# Side-chain choices for a minibinder against a Thermus scotoductus protein

The target is an NAD(P)-binding domain-containing protein from Thermus scotoductus.

Target sequence: MLGLIGLGRMGLSMAKRWRARSLPVVGYDPDLEAQARARKEGIRVASSLADLAGQLTSPKTFWLMVPAGAVDSVLEGLAPYLSPEDLVVDGGNSFYRESQRRGEALAQKGVGFVDVGVSGFPG

Starting binder sequence: MTEEEKEKLKKYLKNKKILEGIGYEVILKGDTLIIINDKQIITMKRLNIELLVFITDFVVYQYELEQNQ

Predicted complex (target, then binder):
Amino acid sequence: MLGLIGLGRMGLSMAKRWRARSLPVVGYDPDLEAQARARKEGIRVASSLADLAGQLTSPKTFWLMVPAGAVDSVLEGLAPYLSPEDLVVDGGNSFYRESQRRGEALAQKGVGFVDVGVSGFPG
Amino acid sequence: MTEEEKEKLKKYLKNKKILEGIGYEVILKGDTLIIINDKQIITMKRLNIELLVFITDFVVYQYELEQNQ
């Protein structure tokens, strides 16, 4: 079970793809309209970050599909729910140096960080 | 290996074959996954079989989106 944070066009599109391939996803977005659109498409949607974390089995994986400028805010909101061996995946277009900083900060808590976005890599 | 794990392994191998066909190398060595082409490298450690499927499916999807632009 993977927690998907960010249900805009890209996040919703990915959630639908993973669901169609029987890959279990629980979504979350602070925007109630985004939540409603995702539920209409059959995506399981949590009501809060606390609810999202509570639906995941440890070690938890959180996959972020948010604008690069929102990543730090999401990480701050997740901090109470992150435990050693948890993983955060940034699927958005973050800059390499920001991804490196975030990875180092999370590693101090035993939490993994991976940036898998296709743009914003070195080069 | 459970039937569920076998099913996920099949999905991973299908995605791996797709990625190799479009110019990626997909290397799973121990608990480390490396996905690499001429523009990017993704390295992940301590993977489980479910996460292998999620990540490879994501990379396939990103390629599909690029082909439609």
């Amino acid at each position: 079970m993977l927690g998907l944070i960010g249900l805009g066009r890209m996040g919703l599109s990915m959630a639908k793809r993973w669901r169609a391939r029987s890959l279990p996803v629980v979504g979350y977005d602070p925007d109630l309209e985004a939540q409603a659109r995702a539920r209409k498409e059959g995506i399981r949607v949590a009501s809060s970050l606390a609810d999202l974390a509570g639906q995941l089995t440890s070690p938890k994986t959180f996959w972020l599909m948010v604008p690069a400028g929102a990543v730090d805010s999401v990480l701050e909101g997740l901090a109470p729910y992150l435990s050693p061996e948890d993983l955060v995946v940034d699927g958005g277009n973050s800059f390499y140096r920001e991804s490196q900083r975030r990875g180092e900060a999370l590693a101090q808590k035993g939490v993994g960080f991976v940036d898998v976005g296709v743009s914003g890599f070195p080069g | 290996m459970t039937e569920e794990e076998k099913e996920k392994l099949k999905k991973y191998l299908k995605n791996k074959k797709i990625l190799e066909g479009i110019g990626y190398e997909v290397i799973l060595k121990g608990d480390t996954l490396i996905i690499i082409n001429d523009k990017q490298i993704i390295t992940m450690k301590r993977l489980n079989i479910e996460l292998l499927v999620f990540i490879t499916d994501f990379v396939v999807y990103q390629y599909e989106l690029e082909q439609n632009q």

All structures and binding changes described here are computational predictions, not laboratory measurements.

## 1. F54L

Does F54L make the binder stickier to the target? No, it is predicted to be less sticky. F54, in the binder's second helix, nestles among target L2, W18, L23, P24 and V25. With leucine, the binder cannot be placed reliably, perhaps because this hydrophobic pocket needs a broad ring to fill it. The starting sequence remains the working design.

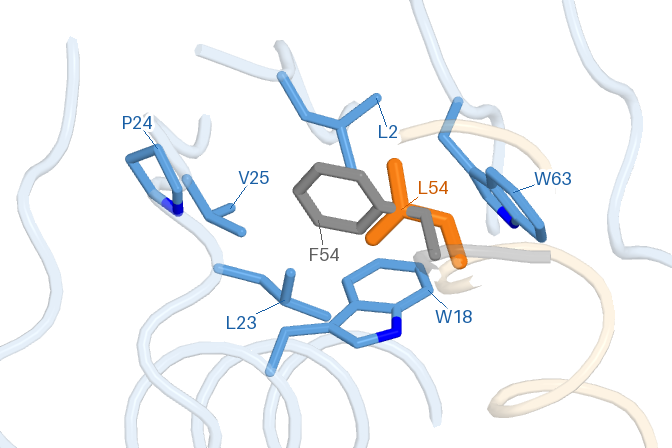
F54L beside target L2, W18, L23, P24, V25 and W63, with the old side chain gray, the new one orange and target residues blue. Each close-up shows one of several predicted models, with close polar atoms joined by dashes; the discussion ignores those that don't recur across predictions.

## 2. I55K+E66R

Does I55K+E66R weaken binding? Yes, the computed binding is weaker, and both substitutions are dropped. In the second helix, binder I55 rests against target W63, while E66 has no consistent partner. The new complex is too uncertain to inspect. Burying a charged lysine is a plausible cause, though neither substitution is tested alone.

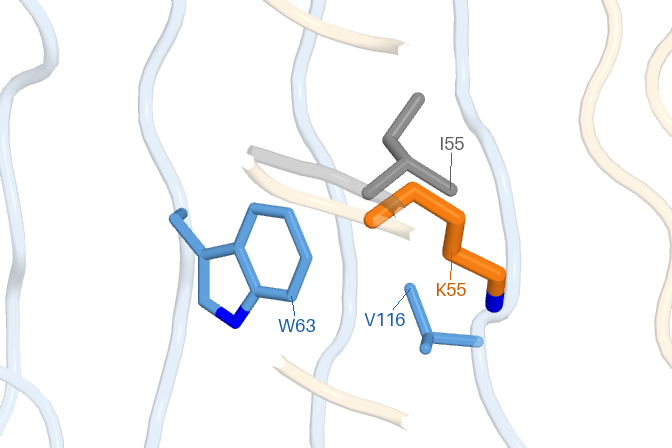
I55K with target W63 and V116.

## 3. I49V+F54Y

Is I49V+F54Y positive, negative or null for affinity? Most likely null, by prediction. Binder position 49, in the second helix, makes no lasting contact with either side chain. Y54 keeps target L2, W18 and L23 as neighbors and adds hydrogen bonds involving W18 and the P24 backbone. Meanwhile, binder R46 loses its salt bridge to target E85, which may offset any gain. The working design is unchanged.

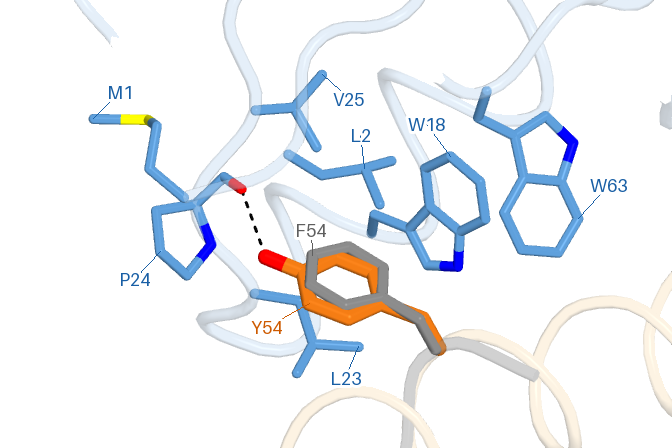
F54Y with target M1, L2, W18, L23, P24, V25 and W63.

## 4. F54I+I55F

After F54I+I55F, how well does the design bind? Probably less well than before, according to the prediction. The swap moves the ring from the pocket around target L2, W18 and L23 to the position facing W63, and no dependable binding arrangement emerges. Composition is identical, so where the ring sits appears to matter. The swap is discarded.

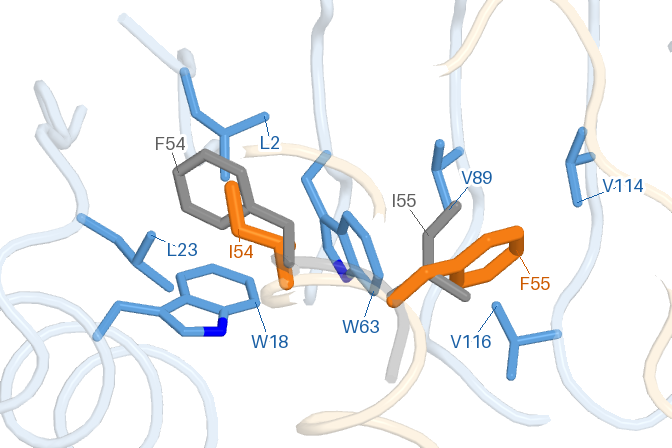
F54I+I55F with target L2, W18, L23, W63, V89, V114 and V116.

## 5. T43Q+L51V

Is T43Q+L51V likely to harm binding? No, it is predicted to be beneficial. Binder position 43, in the third strand, has no regular target contact before or after. In the second helix, the shorter V51 meets target L87 as leucine does, while binder F54 loses touch with target P24. These contacts do not explain the gain. Both substitutions enter the working design.

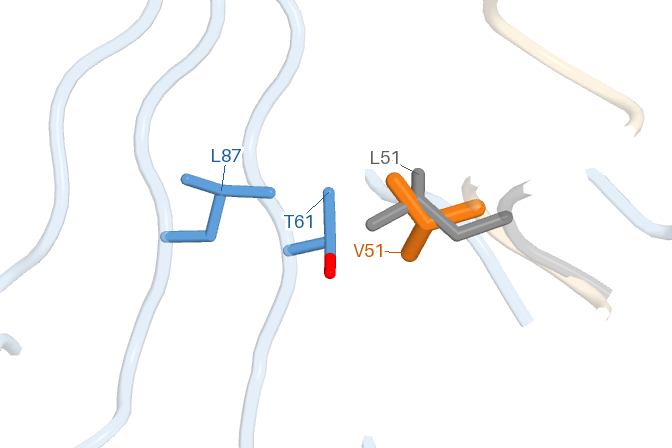
L51V with target T61 and L87.

## 6. I42A

Does I42A make the binder stickier? No, it is modelled as less sticky. From the third strand, binder I42 presses against target V116, whereas alanine contacts target F121 instead. A lone methyl group probably cannot replace the hydrophobic packing of a branched side chain, and I42 stays.

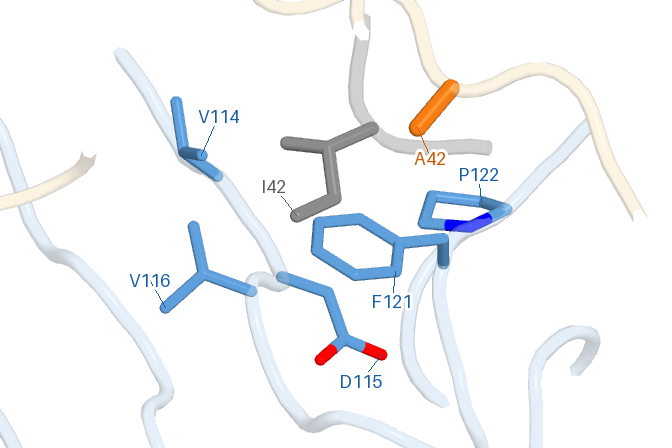
I42A with target V114, D115, V116, F121 and P122.

## 7. Y61F+L65F

Does Y61F+L65F make a weaker binder? Yes, weaker binding is predicted, and the pair is set aside. Both positions lie late in the second helix. F61 still covers target S13, M14 and R17 and adds M10, but without a hydroxyl it loses the hydrogen bond to S13. F65 keeps target M10 and also reaches R9. Either the missing bond or the extra bulk could be responsible, and more contacts are evidently no guarantee of improvement.

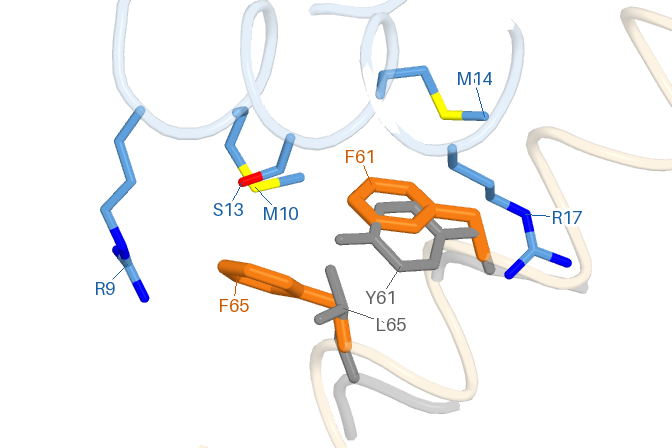
Y61F+L65F with target R9, M10, S13, M14 and R17.

## 8. F54Y+V59L

Does F54Y+V59L rate as positive, negative or null for affinity? Most likely positive, as computed. Y54 keeps a ring against target L2, W18 and L23, regains contact with P24 and hydrogen-bonds to its backbone. Farther along the same helix, L59 just grazes target V116, where valine has no steady partner. The hydroxyl may help, but F54Y brings no net gain in design 3, so the credit stays with the pair. Both join the working design.

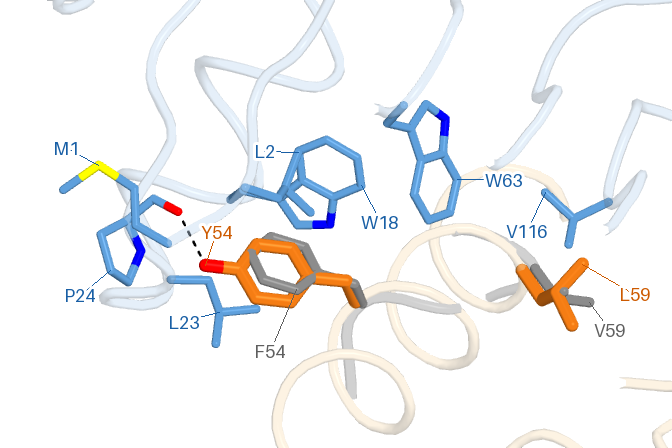
F54Y+V59L with target M1, L2, W18, L23, P24, W63 and V116.

## 9. Y54L

How well does the design bind after Y54L? It is expected to bind less well than before. Leucine still reaches target L2, W18 and L23 but gives up both the packing and the backbone hydrogen bond at P24. Together with design 1, this suggests that the pocket prefers an aromatic ring to a smaller aliphatic group. Y54 is retained.

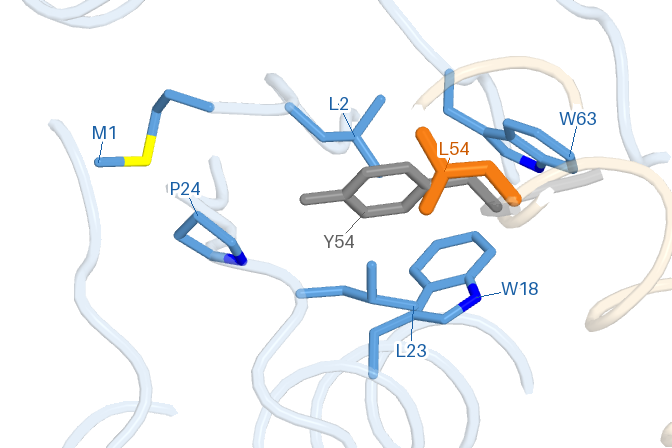
Y54L with target M1, L2, W18, L23, P24 and W63.

## 10. V51L+Y54F

Is V51L+Y54F likely to hurt binding? No, it is predicted to be roughly neutral. Both substitutions restore starting residues. L51 only brushes target T61 and L87, whereas valine sits against L87. F54 loses the hydrogen bond to target P24 but fills the pocket and reaches V25. The tie cautions against crediting the earlier gains to V51 and Y54 alone. The working design keeps both.

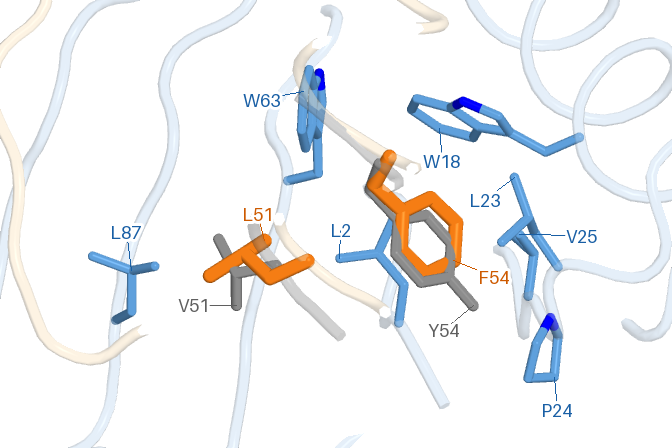
V51L+Y54F with target L2, W18, L23, P24, V25, W63 and L87.

## 11. I42V+M44Y

Does I42V+M44Y make the binder stickier to the target? No, the prediction is a less sticky binder. In the third strand, position 42 trades target V116 for F121, and position 44 moves from target L87 and V114 to V114 and V116. The whole binder shifts, possibly because a rigid tyrosine fits less easily than a flexible methionine, although this design cannot separate the two substitutions. Neither is kept.

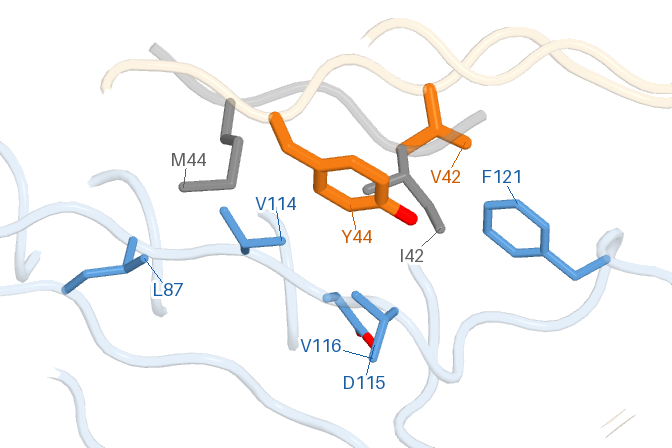
I42V+M44Y with target L87, V114, D115, V116 and F121.

## 12. I42E+I55F

Does I42E+I55F weaken binding? Yes, the modelled binding is much weaker. Unlike isoleucine, E42 merely skims target V116 and G117. F55 retains target W63 and V116, but binder F58 loses contact with target G91. A carboxylate beside a hydrophobic surface is probably costly, and the added ring may crowd its neighbors. Their shares of the loss are unknown, and both are dropped.

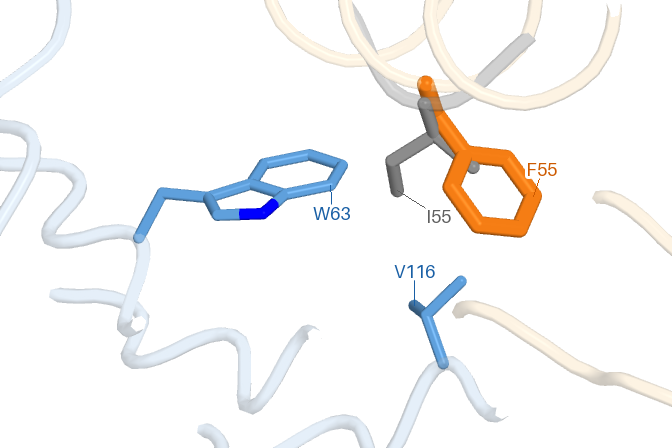
I55F with target W63 and V116.

## 13. I42V

Is I42V alone positive, negative or null for affinity? The predicted effect is most likely null. Valine, branched and hydrophobic like isoleucine, preserves the packing against target V116 that alanine and glutamate do not. This points to M44Y, alone or in combination with V42, as the trouble in design 11. The working design keeps I42.

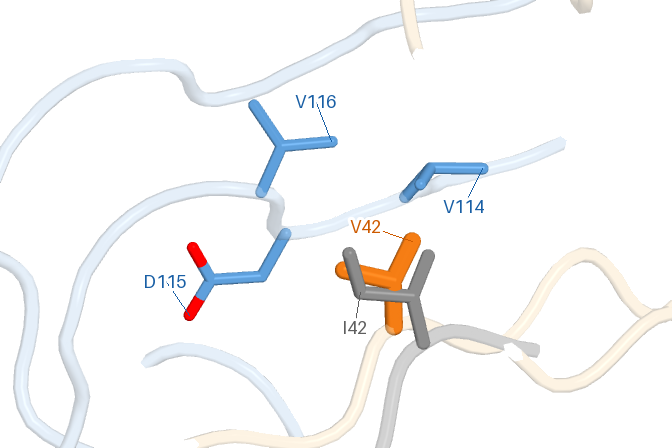
I42V with target V114, D115 and V116.

## 14. L65D

After L65D, how well does the design bind? Probably less well, the prediction says. Near the end of the second helix, binder L65 lies against target M10, while aspartate finds no stable partner. Binder Y61 also loses its packing and hydrogen bond with target S13. A short, charged side chain seems poorly suited to the nonpolar methionine, and L65 stays.

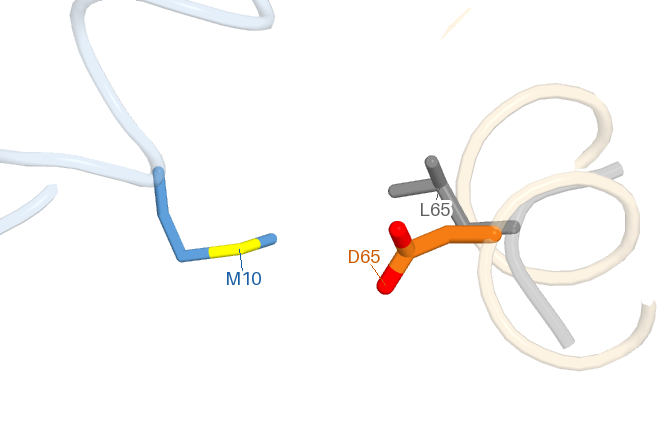
L65D with target M10.

## 15. R46H+Y61P

Is R46H+Y61P likely to harm binding? Yes, it is predicted to be very harmful. In a binder loop, H46 loses arginine's faint contact with target E85. P61 gives up tyrosine's hold on target S13 and M14 and scarcely reaches R17. Binder E64 loses its salt bridge to R17, although other hydrogen bonds to that arginine appear. Proline removes the ring and tends to distort helices, making it the likelier cause, but it is not tested alone. Neither substitution is kept.

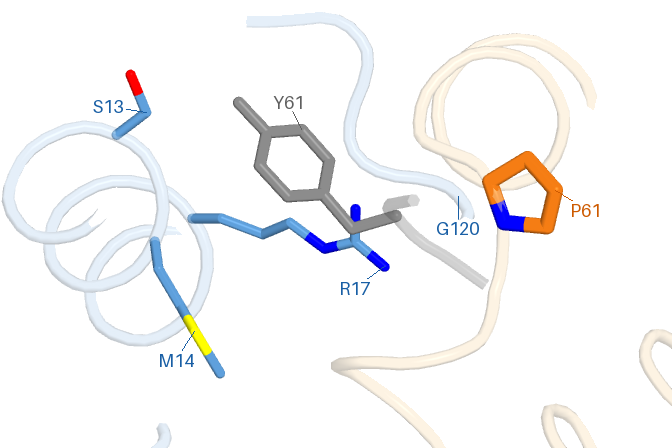
Y61P with target S13, M14, R17 and G120.

## 16. D57V

Does D57V make the binder stickier? Yes, it is predicted to be stickier. In the second helix, D57 forms salt bridges with target R17 and R21 and touches W18 and L23. Valine forfeits the bridges and lies against R17 and W18. Elsewhere, binder loop residues L47 and N48 engage target E85, and N48 also meets L87. Binder K11 and Y61 lose hydrogen bonds, and M44 leaves target V114.

Nonpolar packing against the tryptophan ring and arginine's carbon chain may be worth more here than salt bridges, which must compete with water. V57 enters the working design.

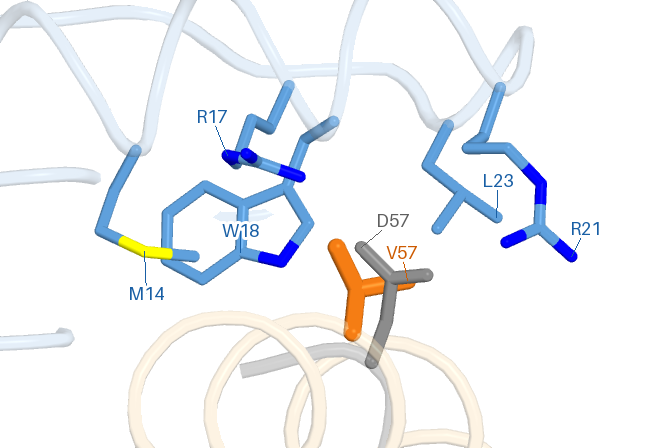
D57V with target M14, R17, W18, R21 and L23.

## The resulting design

The best design overall is design 16, which carries T43Q+L51V+F54Y+D57V+V59L and is predicted to bind far better than the starting binder.

Final binder sequence: MTEEEKEKLKKYLKNKKILEGIGYEVILKGDTLIIINDKQIIQMKRLNIEVLVYITVFLVYQYELEQNQ

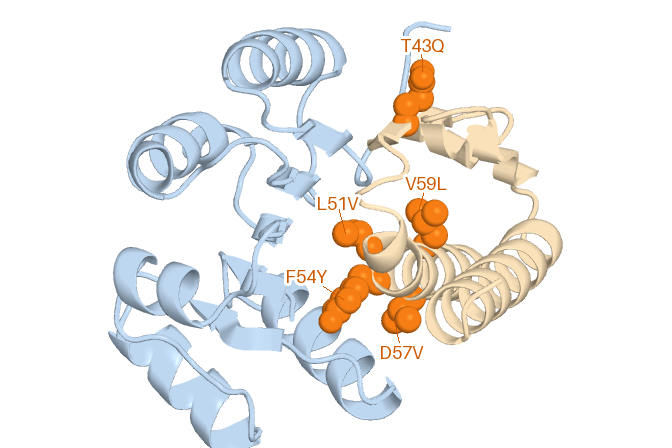
The whole final complex, with the target pale blue, the binder pale orange and side chains that differ from the start as orange spheres.

## What this target wants from a binder

The predictions favor a largely hydrophobic face on the binder's second helix. Position 54 does best with an aromatic ring, tyrosine or phenylalanine, against target L2, W18 and L23, and position 57 prefers valine to aspartate beside target R17 and W18. Binder I55 and F58 cover target W63 and V116, while Y61 spans target M10, S13, M14 and R17. Binder E64 adds a salt bridge to R17, though neither it nor F58 is tested by substitution. In the third strand, position 42 favors isoleucine or valine against target V116. Binder Q43, V51 and L59 arrive in paired substitutions, so their individual value is uncertain.

The predictions disfavor leucine at binder position 54, alanine at 42 and aspartate at 65. With less certainty, since the evidence comes from pairs, they also argue against charge at 42 or 55, bulky rings at 44 or 55, and proline at 61.